User: The target is a fibronectin type-III domain-containing protein from a candidate division KSB1 bacterium: MAMKRAAGLAILLAGCVTVTHVRDVLELPPPQQVQSRREGNTATIFWQAGAENRQADFDGYLLYVSPRSLATAPLRDMPAPIVIAKGLTEHTIVIGDSLPLFIHVRSRAGRNKISLPSLPELIIK

The starting minibinder is: MSEKDRKKFLKDWEKLEKKYGNDPEKHRKEARKLIKKTYKKFGGGGAESEEEDDENFADFQTKMYAMGYPYARAQAA

Modelled complex:
């Protein structure tokens, strides 16, 4: 009996992965002036839209929030981002007692393009 | 990369900021060229597939851009 398990692989994993085959992070500019404002136990992260809007396939942003710095982390170690629809330049998170938080935003476009992280890394203390 | 190599990269980066600081598109193109040249010397050669090499290069771009950012931003302000 030489039956191969052809059906048991991979397909379920594709639906859960936010990281794709990133080839280059310099063609798509990152968002500018990523800042936060805090109100009680929430923080609103906001930024300015820029030249990324002129890309024909621009598709919003990816917001990364982490309890540790992501400044030197490779793409494969990035947490799942919060997906921000195009046309939006802010997002509110509940921070509770989960401080410090390290935050950056990337622009996103079709065909698996993402930008550099916004610089400098934002820290909510 | 050695500390000597990092210092040389930052000098080359500073020249790009001075020359192309007013032209963001050209600056990105020249920065990419500098980073790709540096990657070929020090960063490549361990990938088992084209996809892995692409991802390694993207990570290298991120590291090199972050390294150059503080030095260049002080002059622009």
């Amino acid at each position: 009996m030489a039956m191969k398990r052809a059906a048991g692989l991979a397909i379920l994993l594709a639906g859960c992965v936010t990281v794709t085959h990133v080839r280059d992070v310099l063609e798509l500019p990152p968002p500018q002036q990523v800042q936060s404002r805090r109100e009680g136990n929430t923080a609103t992260i906001f930024w300015q839209a820029g030249a990324e809007n002129r890309q024909a396939d621009f598709d919003g942003y990816l917001l990364y929030v982490s309890p540790r710095s992501l400044a030197t982390a490779p793409l494969r170690d990035m947490p799942a981002p919060i997906v921000i629809a195009k046309g939006l330049t802010e997002h509110t998170i509940v921070i509770g007692d989960s401080l410090p938080l390290f935050i950056h935003v990337r622009s996103r476009a079709g065909r698996n393009k993402i930008s550099l992280p916004s610089l400098p890394e934002l820290i909510i203390k | 990369m050695s500390e000597k190599d990092r210092k040389k990269f930052l000098k080359d980066w500073e020249k790009l900021e001075k020359k192309y600081g007013n032209d963001p598109e050209k600056h990105r193109k020249e920065a990419r060229k500098l980073i790709k040249k540096t990657y070929k010397k020090f960063g490549g050669g361990g990938a088992e597939s084209e996809e892995e090499d692409d991802e390694n290069f993207a990570d290298f771009q991120t590291k090199m851009y972050a390294m150059g950012y503080p030095y260049a931003r002080a002059q622009a302000a």

Where do they meet?

Model: Mostly along target loops: the stretch around His21 to Leu26, Pro74 with its helical neighbor Leu75, and a hydrophobic patch of Leu116, Pro117 and Leu119. The binder's third helix supplies most contacts. Every structure and binding effect here comes from computer modelling of the interface, not from measurement.

User: What does p.Phe57Arg do, in that helix?

Model: Predicted affinity hardly moves, so the baseline, the best design so far, stays. Phenylalanine grazes target Arg23, whereas arginine hydrogen-bonds to its backbone. Binder Arg32 loses its salt bridge to target Asp24, perhaps cancelling the gain.

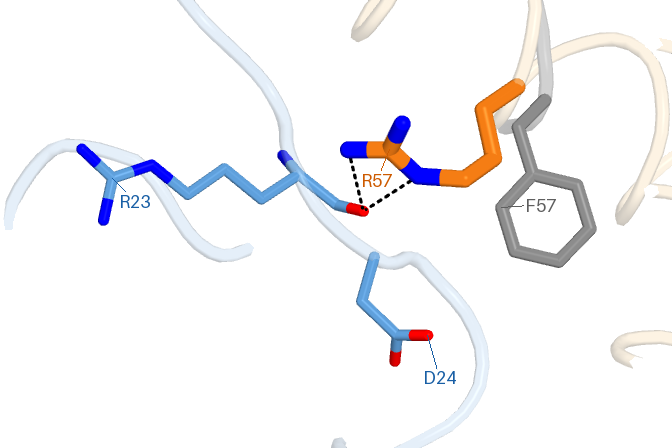
Position 57 in p.Phe57Arg near target Arg23 and Asp24, with the old side chain gray, the new orange and the target blue. Each close-up shows one of several predicted models, with close polar atoms joined by dashes; the text counts only contacts that most of the models share.

User: And p.Asp59Glu, p.Gln61Met and p.Thr62Arg together?

Model: The calculation strongly disfavors them and yields no reliable complex. In the baseline, Asp59 hydrogen-bonds to target Leu75's backbone, Gln61 bonds to target Asp24 and Val25, and Thr62 rests against target Leu116 and Pro117. No single substitution can be blamed.

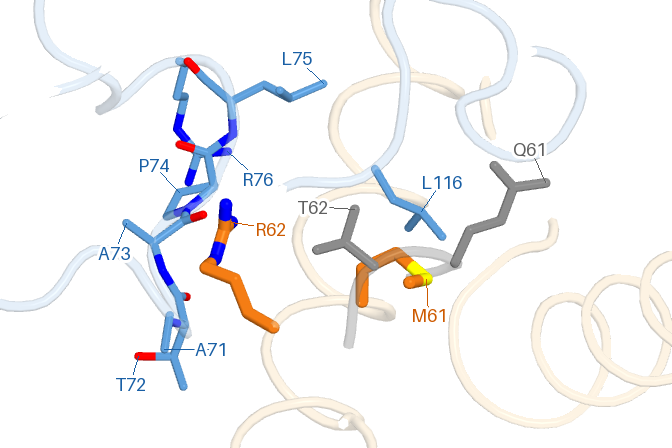
Substitutions p.Gln61Met and p.Thr62Arg, overlaid on the earlier pose near target Pro74, Leu75 and Leu116.

User: What about p.Gln61Arg alone?

Model: Predicted affinity falls steeply, and the binder's placement becomes uncertain. Glutamine lies against target Val25 and Leu26 while making its hydrogen bonds. Arginine may be too long for that space, despite the acidic Asp24 nearby.

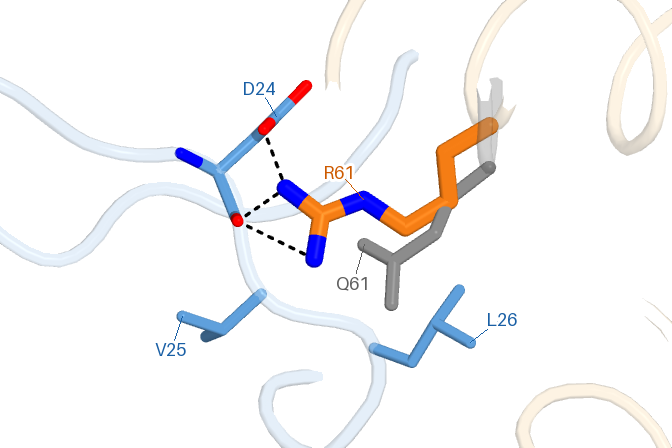
Substitution p.Gln61Arg beside target Asp24, Val25 and Leu26.

User: How does p.Glu55Asn fare, in the same helix?

Model: It is predicted to boost binding and becomes the baseline. Glutamate only brushes the target, but asparagine hydrogen-bonds to the backbone of target Thr20 and Val22 and touches Leu75. An amide both donates and accepts hydrogen bonds, which suits exposed backbone. Binder Asp54 also engages target His21, and binder Ala58 meets target Val22.

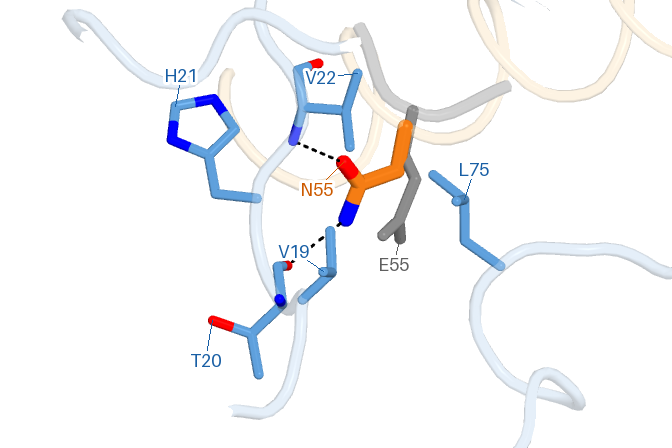
Substitution p.Glu55Asn among target Thr20, Val22 and Leu75.

User: And p.Tyr71Leu, in the binder's tail?

Model: Predicted affinity rises sharply, and this design takes over as baseline. Tyrosine rests on target Leu26, which leucine merely skims. However, binder Ile35 now reaches Leu26, and binder Ala72 and Gln75 meet target Pro30 and Pro29. Removing the ring probably lets these neighbors settle in.

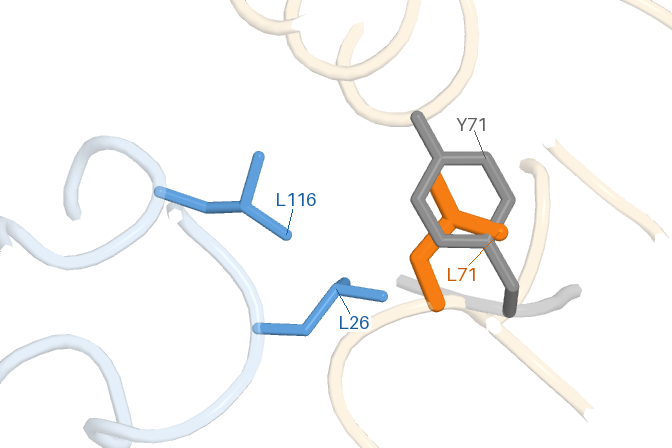
Substitution p.Tyr71Leu near target Leu26 and Leu116.

User: What happens with p.Asn55Lys?

Model: It is predicted to diminish binding greatly. Lysine loses asparagine's backbone hydrogen bonds and only grazes target Thr20 and Leu75. Binder Glu50 and Asp54 gain salt bridges to target Arg23, apparently too little compensation.

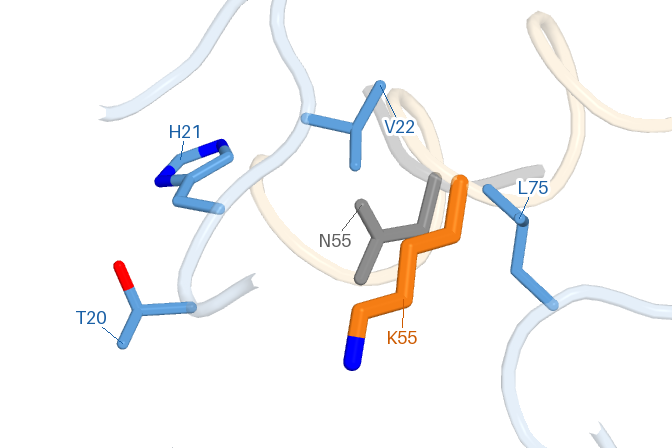
Substitution p.Asn55Lys near target Thr20, Val22 and Leu75.

User: Suppose p.Glu51Arg, p.Asp59Ala and p.Leu71Thr are combined?

Model: Predicted affinity drops far, with no dependable binding arrangement. Glu51 normally touches target His21, and Leu71 skims target Leu26. Alanine cannot reproduce Asp59's side-chain hydrogen bonding, a plausible cause that this design doesn't isolate.

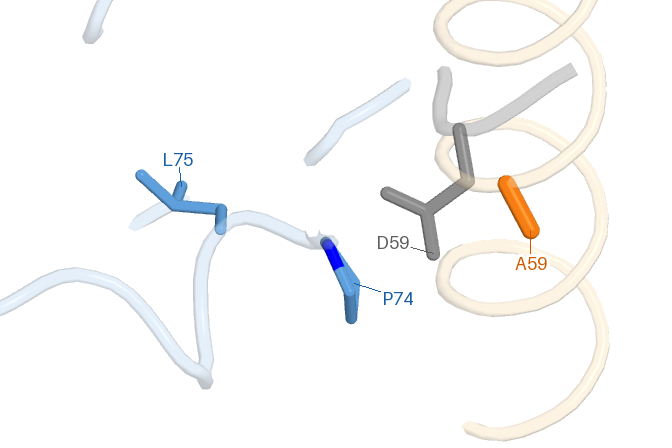
Substitution p.Asp59Ala beside target Pro74 and Leu75.

User: Then p.Asp59Leu by itself?

Model: It is heavily disfavored by the calculation, which cannot place the binder convincingly. Leucine resembles aspartate in shape and might suit target Pro74 and Leu75, but its side chain cannot hydrogen-bond. That suggests the polar link to Leu75's backbone matters.

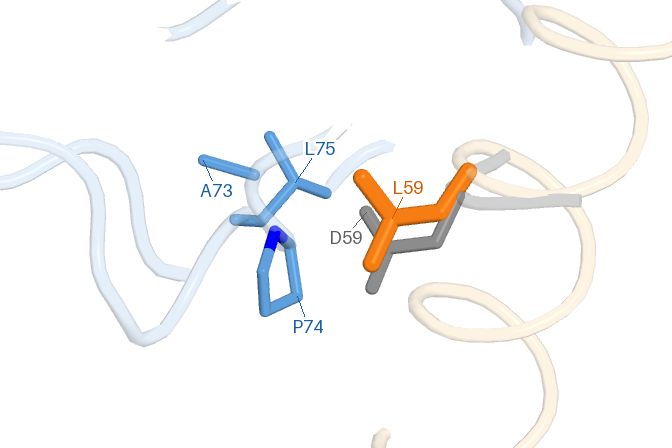
Substitution p.Asp59Leu, overlaid on the earlier pose by target Pro74 and Leu75.

User: What about p.Ala66Val, further along the third helix?

Model: Predicted binding is essentially level, and the baseline stands. Both side chains make only glancing contact with target Ala71 and Leu119, so the added methyl groups seem to bury little.

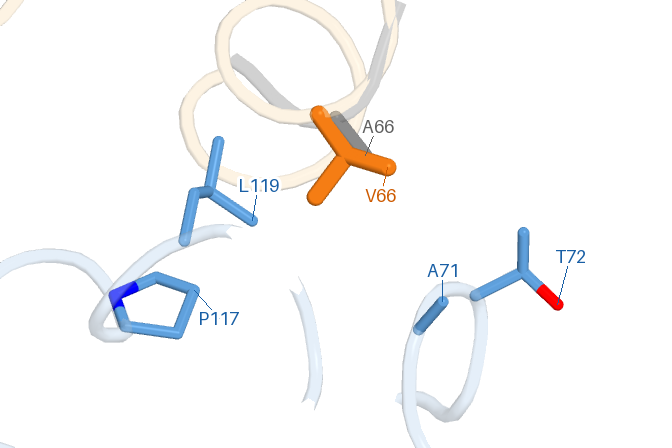
Substitution p.Ala66Val near target Ala71 and Leu119.

User: And p.Glu51Asp?

Model: The calculation shows no real preference, so Glu51 stays. Either acid lies against target His21, suggesting that exact reach matters little here.

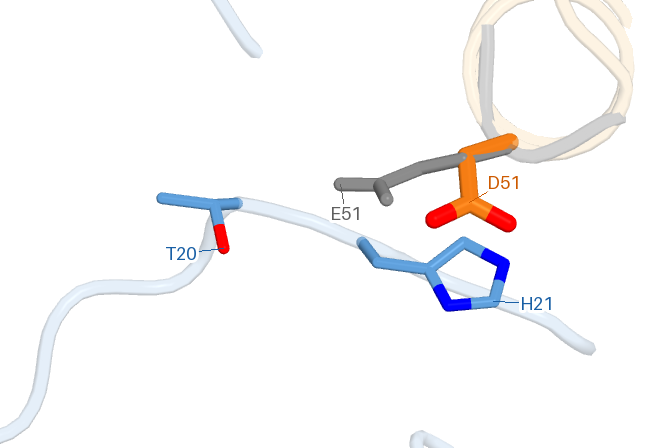
Substitution p.Glu51Asp by target Thr20 and His21.

User: How about p.Glu50Arg, p.Tyr65Trp and p.Gln75Glu together?

Model: Predicted affinity rises, and all three enter the baseline. Position 50 makes no lasting contact either way. Like tyrosine, Trp65 covers target Leu116 and Leu119, but it adds a hydrogen bond to Pro117's backbone, something its indole NH can supply. Position 75 leaves target Leu26, Leu28 and Pro29 for a backbone-to-backbone bond with target Ala51, while binder Ala77 meets target Gly50. Their separate contributions are unknown.

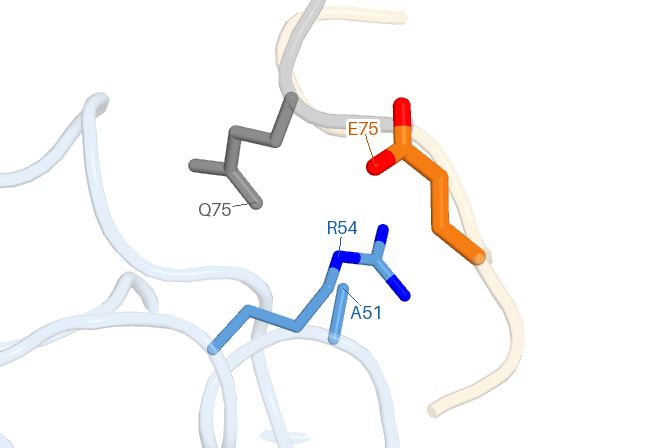
Substitution p.Gln75Glu near target Ala51 and Arg54, with the old binder overlaid on the new pose.

User: What does p.Ala77Leu do, at the binder's C-terminus?

Model: Predicted affinity falls a long way. Alanine touches target Gly50, and its backbone hydrogen-bonds to target Arg54. Leucine keeps neither contact. The binder shifts, separating its Ile35 from target Leu26 and its Asn55 from target Leu75.

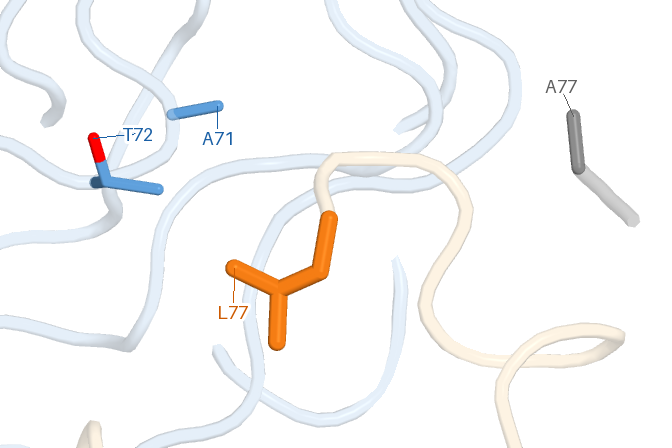
Substitution p.Ala77Leu with target Ala71 and Thr72, the old binder overlaid on the new pose.

User: And p.Ala77Gln?

Model: Predicted binding is about unchanged, and alanine is retained. Glutamine gives up target Gly50 but preserves the backbone bond to target Arg54. Size alone therefore seems not to explain leucine's result; polarity may matter.

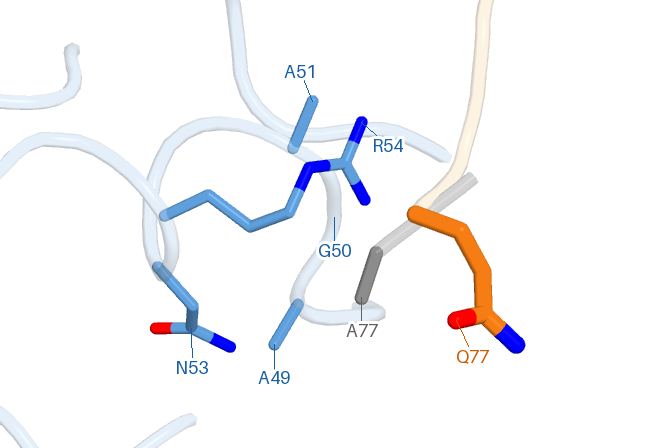
Substitution p.Ala77Gln near target Gly50, Ala51 and Arg54.

User: What about p.Arg32Tyr, in the binder's second helix?

Model: The calculation disfavors it by a wide margin. Tyrosine touches target Asp24 and Leu26 but cannot form arginine's salt bridge to Asp24. The binder also shifts, pulling its Ile35 off Leu26. Since p.Phe57Arg loses that bridge at little cost, the displacement may matter as well.

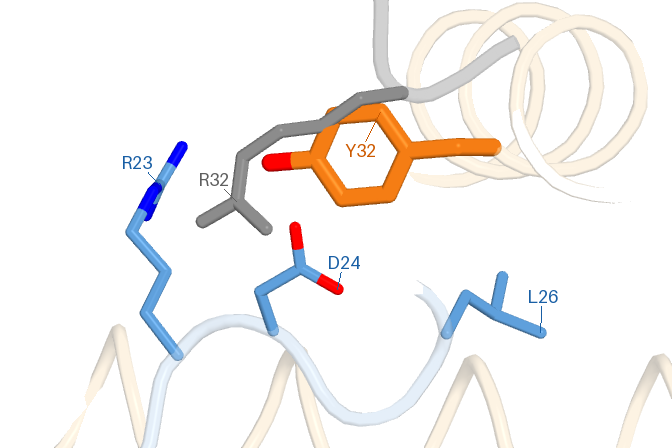
Substitution p.Arg32Tyr by target Arg23, Asp24 and Leu26.

User: How does p.Asp54Tyr turn out?

Model: It is predicted to diminish binding severely, and no trustworthy complex emerges. Aspartate sits against target His21 and hydrogen-bonds to it. A bulky ring probably cannot preserve that close pairing.

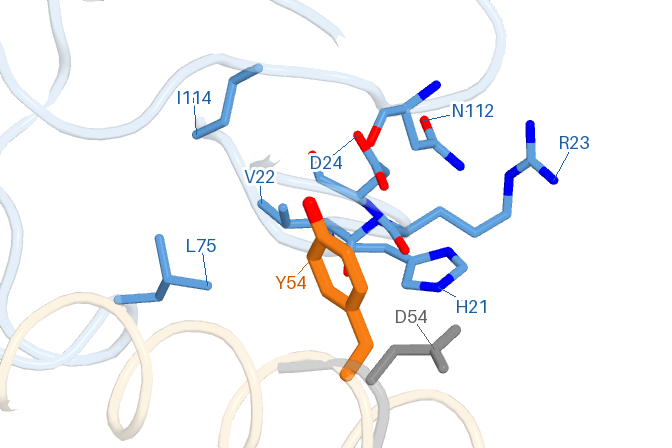
Substitution p.Asp54Tyr, overlaid on the earlier pose near target His21, Val22 and Arg23.

User: And p.Asp59Met with p.Thr62Glu and p.Ala77Ser?

Model: Predicted affinity plunges, leaving the binding mode unresolved. The original residues contact target Leu75, Pro117 and Gly50, respectively. Losing Asp59 may suffice, as with leucine, although a charge beside the hydrophobic Pro117 could also hurt.

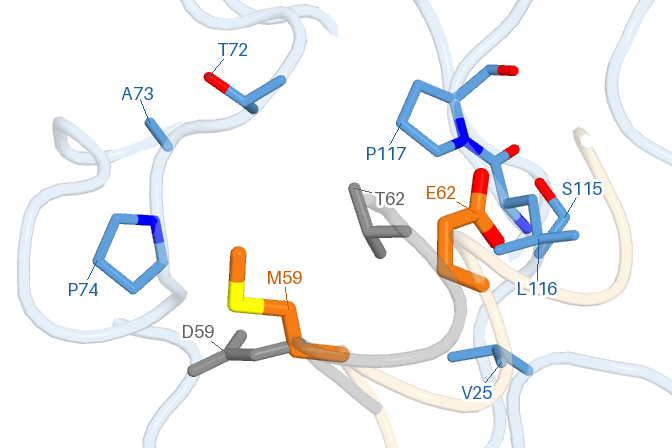
Substitutions p.Asp59Met and p.Thr62Glu, overlaid on the earlier pose near target Pro74, Leu116 and Pro117.

User: What does reversing a charge with p.Glu75Lys do?

Model: Predicted affinity holds roughly steady, so the baseline is kept. The backbone bond to target Ala51 disappears and lysine finds no stable partner, while binder Trp65 gains target Pro30. Neither the acid nor that bond looks essential.

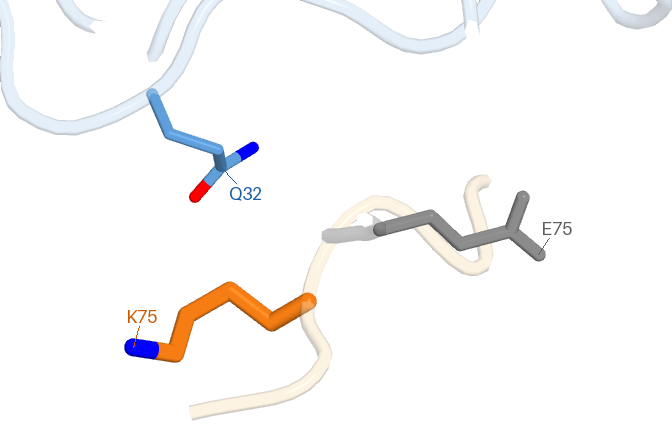
Substitution p.Glu75Lys with target Gln32, the old binder overlaid on the new pose.

User: And p.Asn55Glu, restoring the starting residue?

Model: It is strongly disfavored by the calculation. Glutamate touches target Leu75 but loses the backbone bonds to target Thr20 and Val22, and the binder shifts. With longer residues of either charge faring worse, the short amide appears to be what fits.

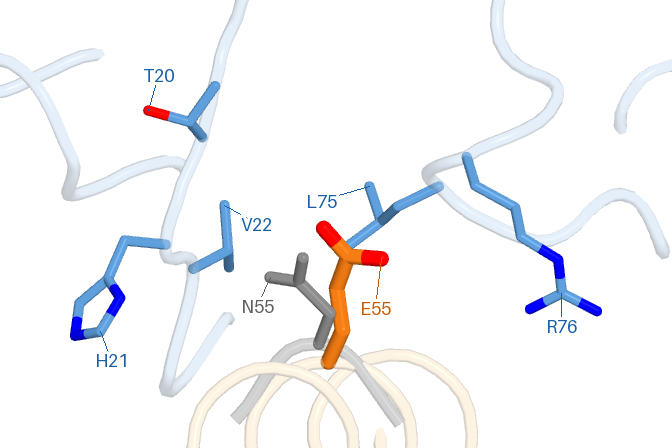
Substitution p.Asn55Glu among target Thr20, Val22 and Leu75.

User: What about p.Gln61Tyr?

Model: Predicted affinity falls drastically, and the model finds no credible placement. Glutamine nestles against target Val25 and Leu26 in this baseline. Tyrosine, like arginine, is probably too large there.

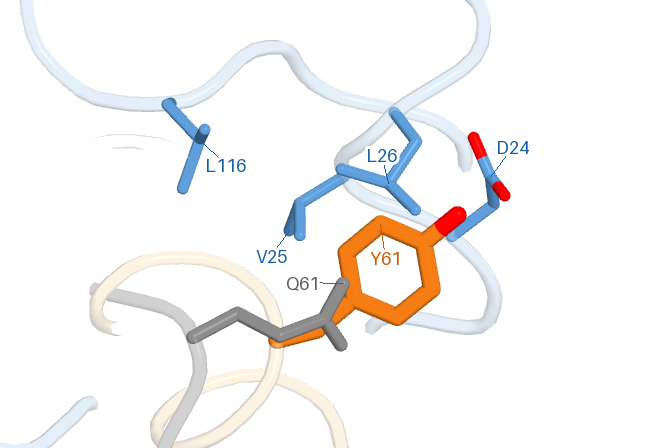
Substitution p.Gln61Tyr, overlaid on the earlier pose by target Asp24, Val25 and Leu26.

User: Which design is best overall?

Model: The one carrying p.Glu50Arg, p.Glu55Asn, p.Tyr65Trp, p.Tyr71Leu and p.Gln75Glu. Its interface is confidently modelled, and its predicted affinity is far above the start's. Its sequence is: MSEKDRKKFLKDWEKLEKKYGNDPEKHRKEARKLIKKTYKKFGGGGAESREEDDNNFADFQTKMWAMGYPLARAEAA

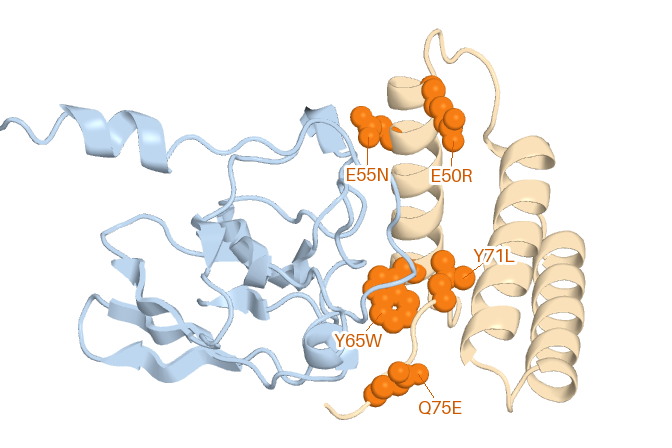
The final complex, with the target pale blue, the binder pale orange and side chains that differ from the start as orange spheres.

User: So what does this target want from a binder?

Model: The predictions favor short polar side chains along the third helix: Asp54 for target His21, Asn55 for the backbone of target Thr20 and Val22, and Asp59 for that of target Leu75. Gln61 fits against target Val25 and Leu26, and Arg32 pairs with target Asp24. Hydrophobic cover comes from Ile35 on target Leu26, and from Thr62 and Trp65 on the target's Leu116, Pro117 and Leu119 patch, though those three binder residues are never varied alone. Leucine is preferred to tyrosine at binder position 71, and alanine or glutamine suits 77.

Binder positions 51, 57, 66 and 75 tolerate the single substitutions tried. The predictions argue against aromatic rings at 32, 54 and 61, long charged residues at 55 and 61, and leucine at 59 or 77.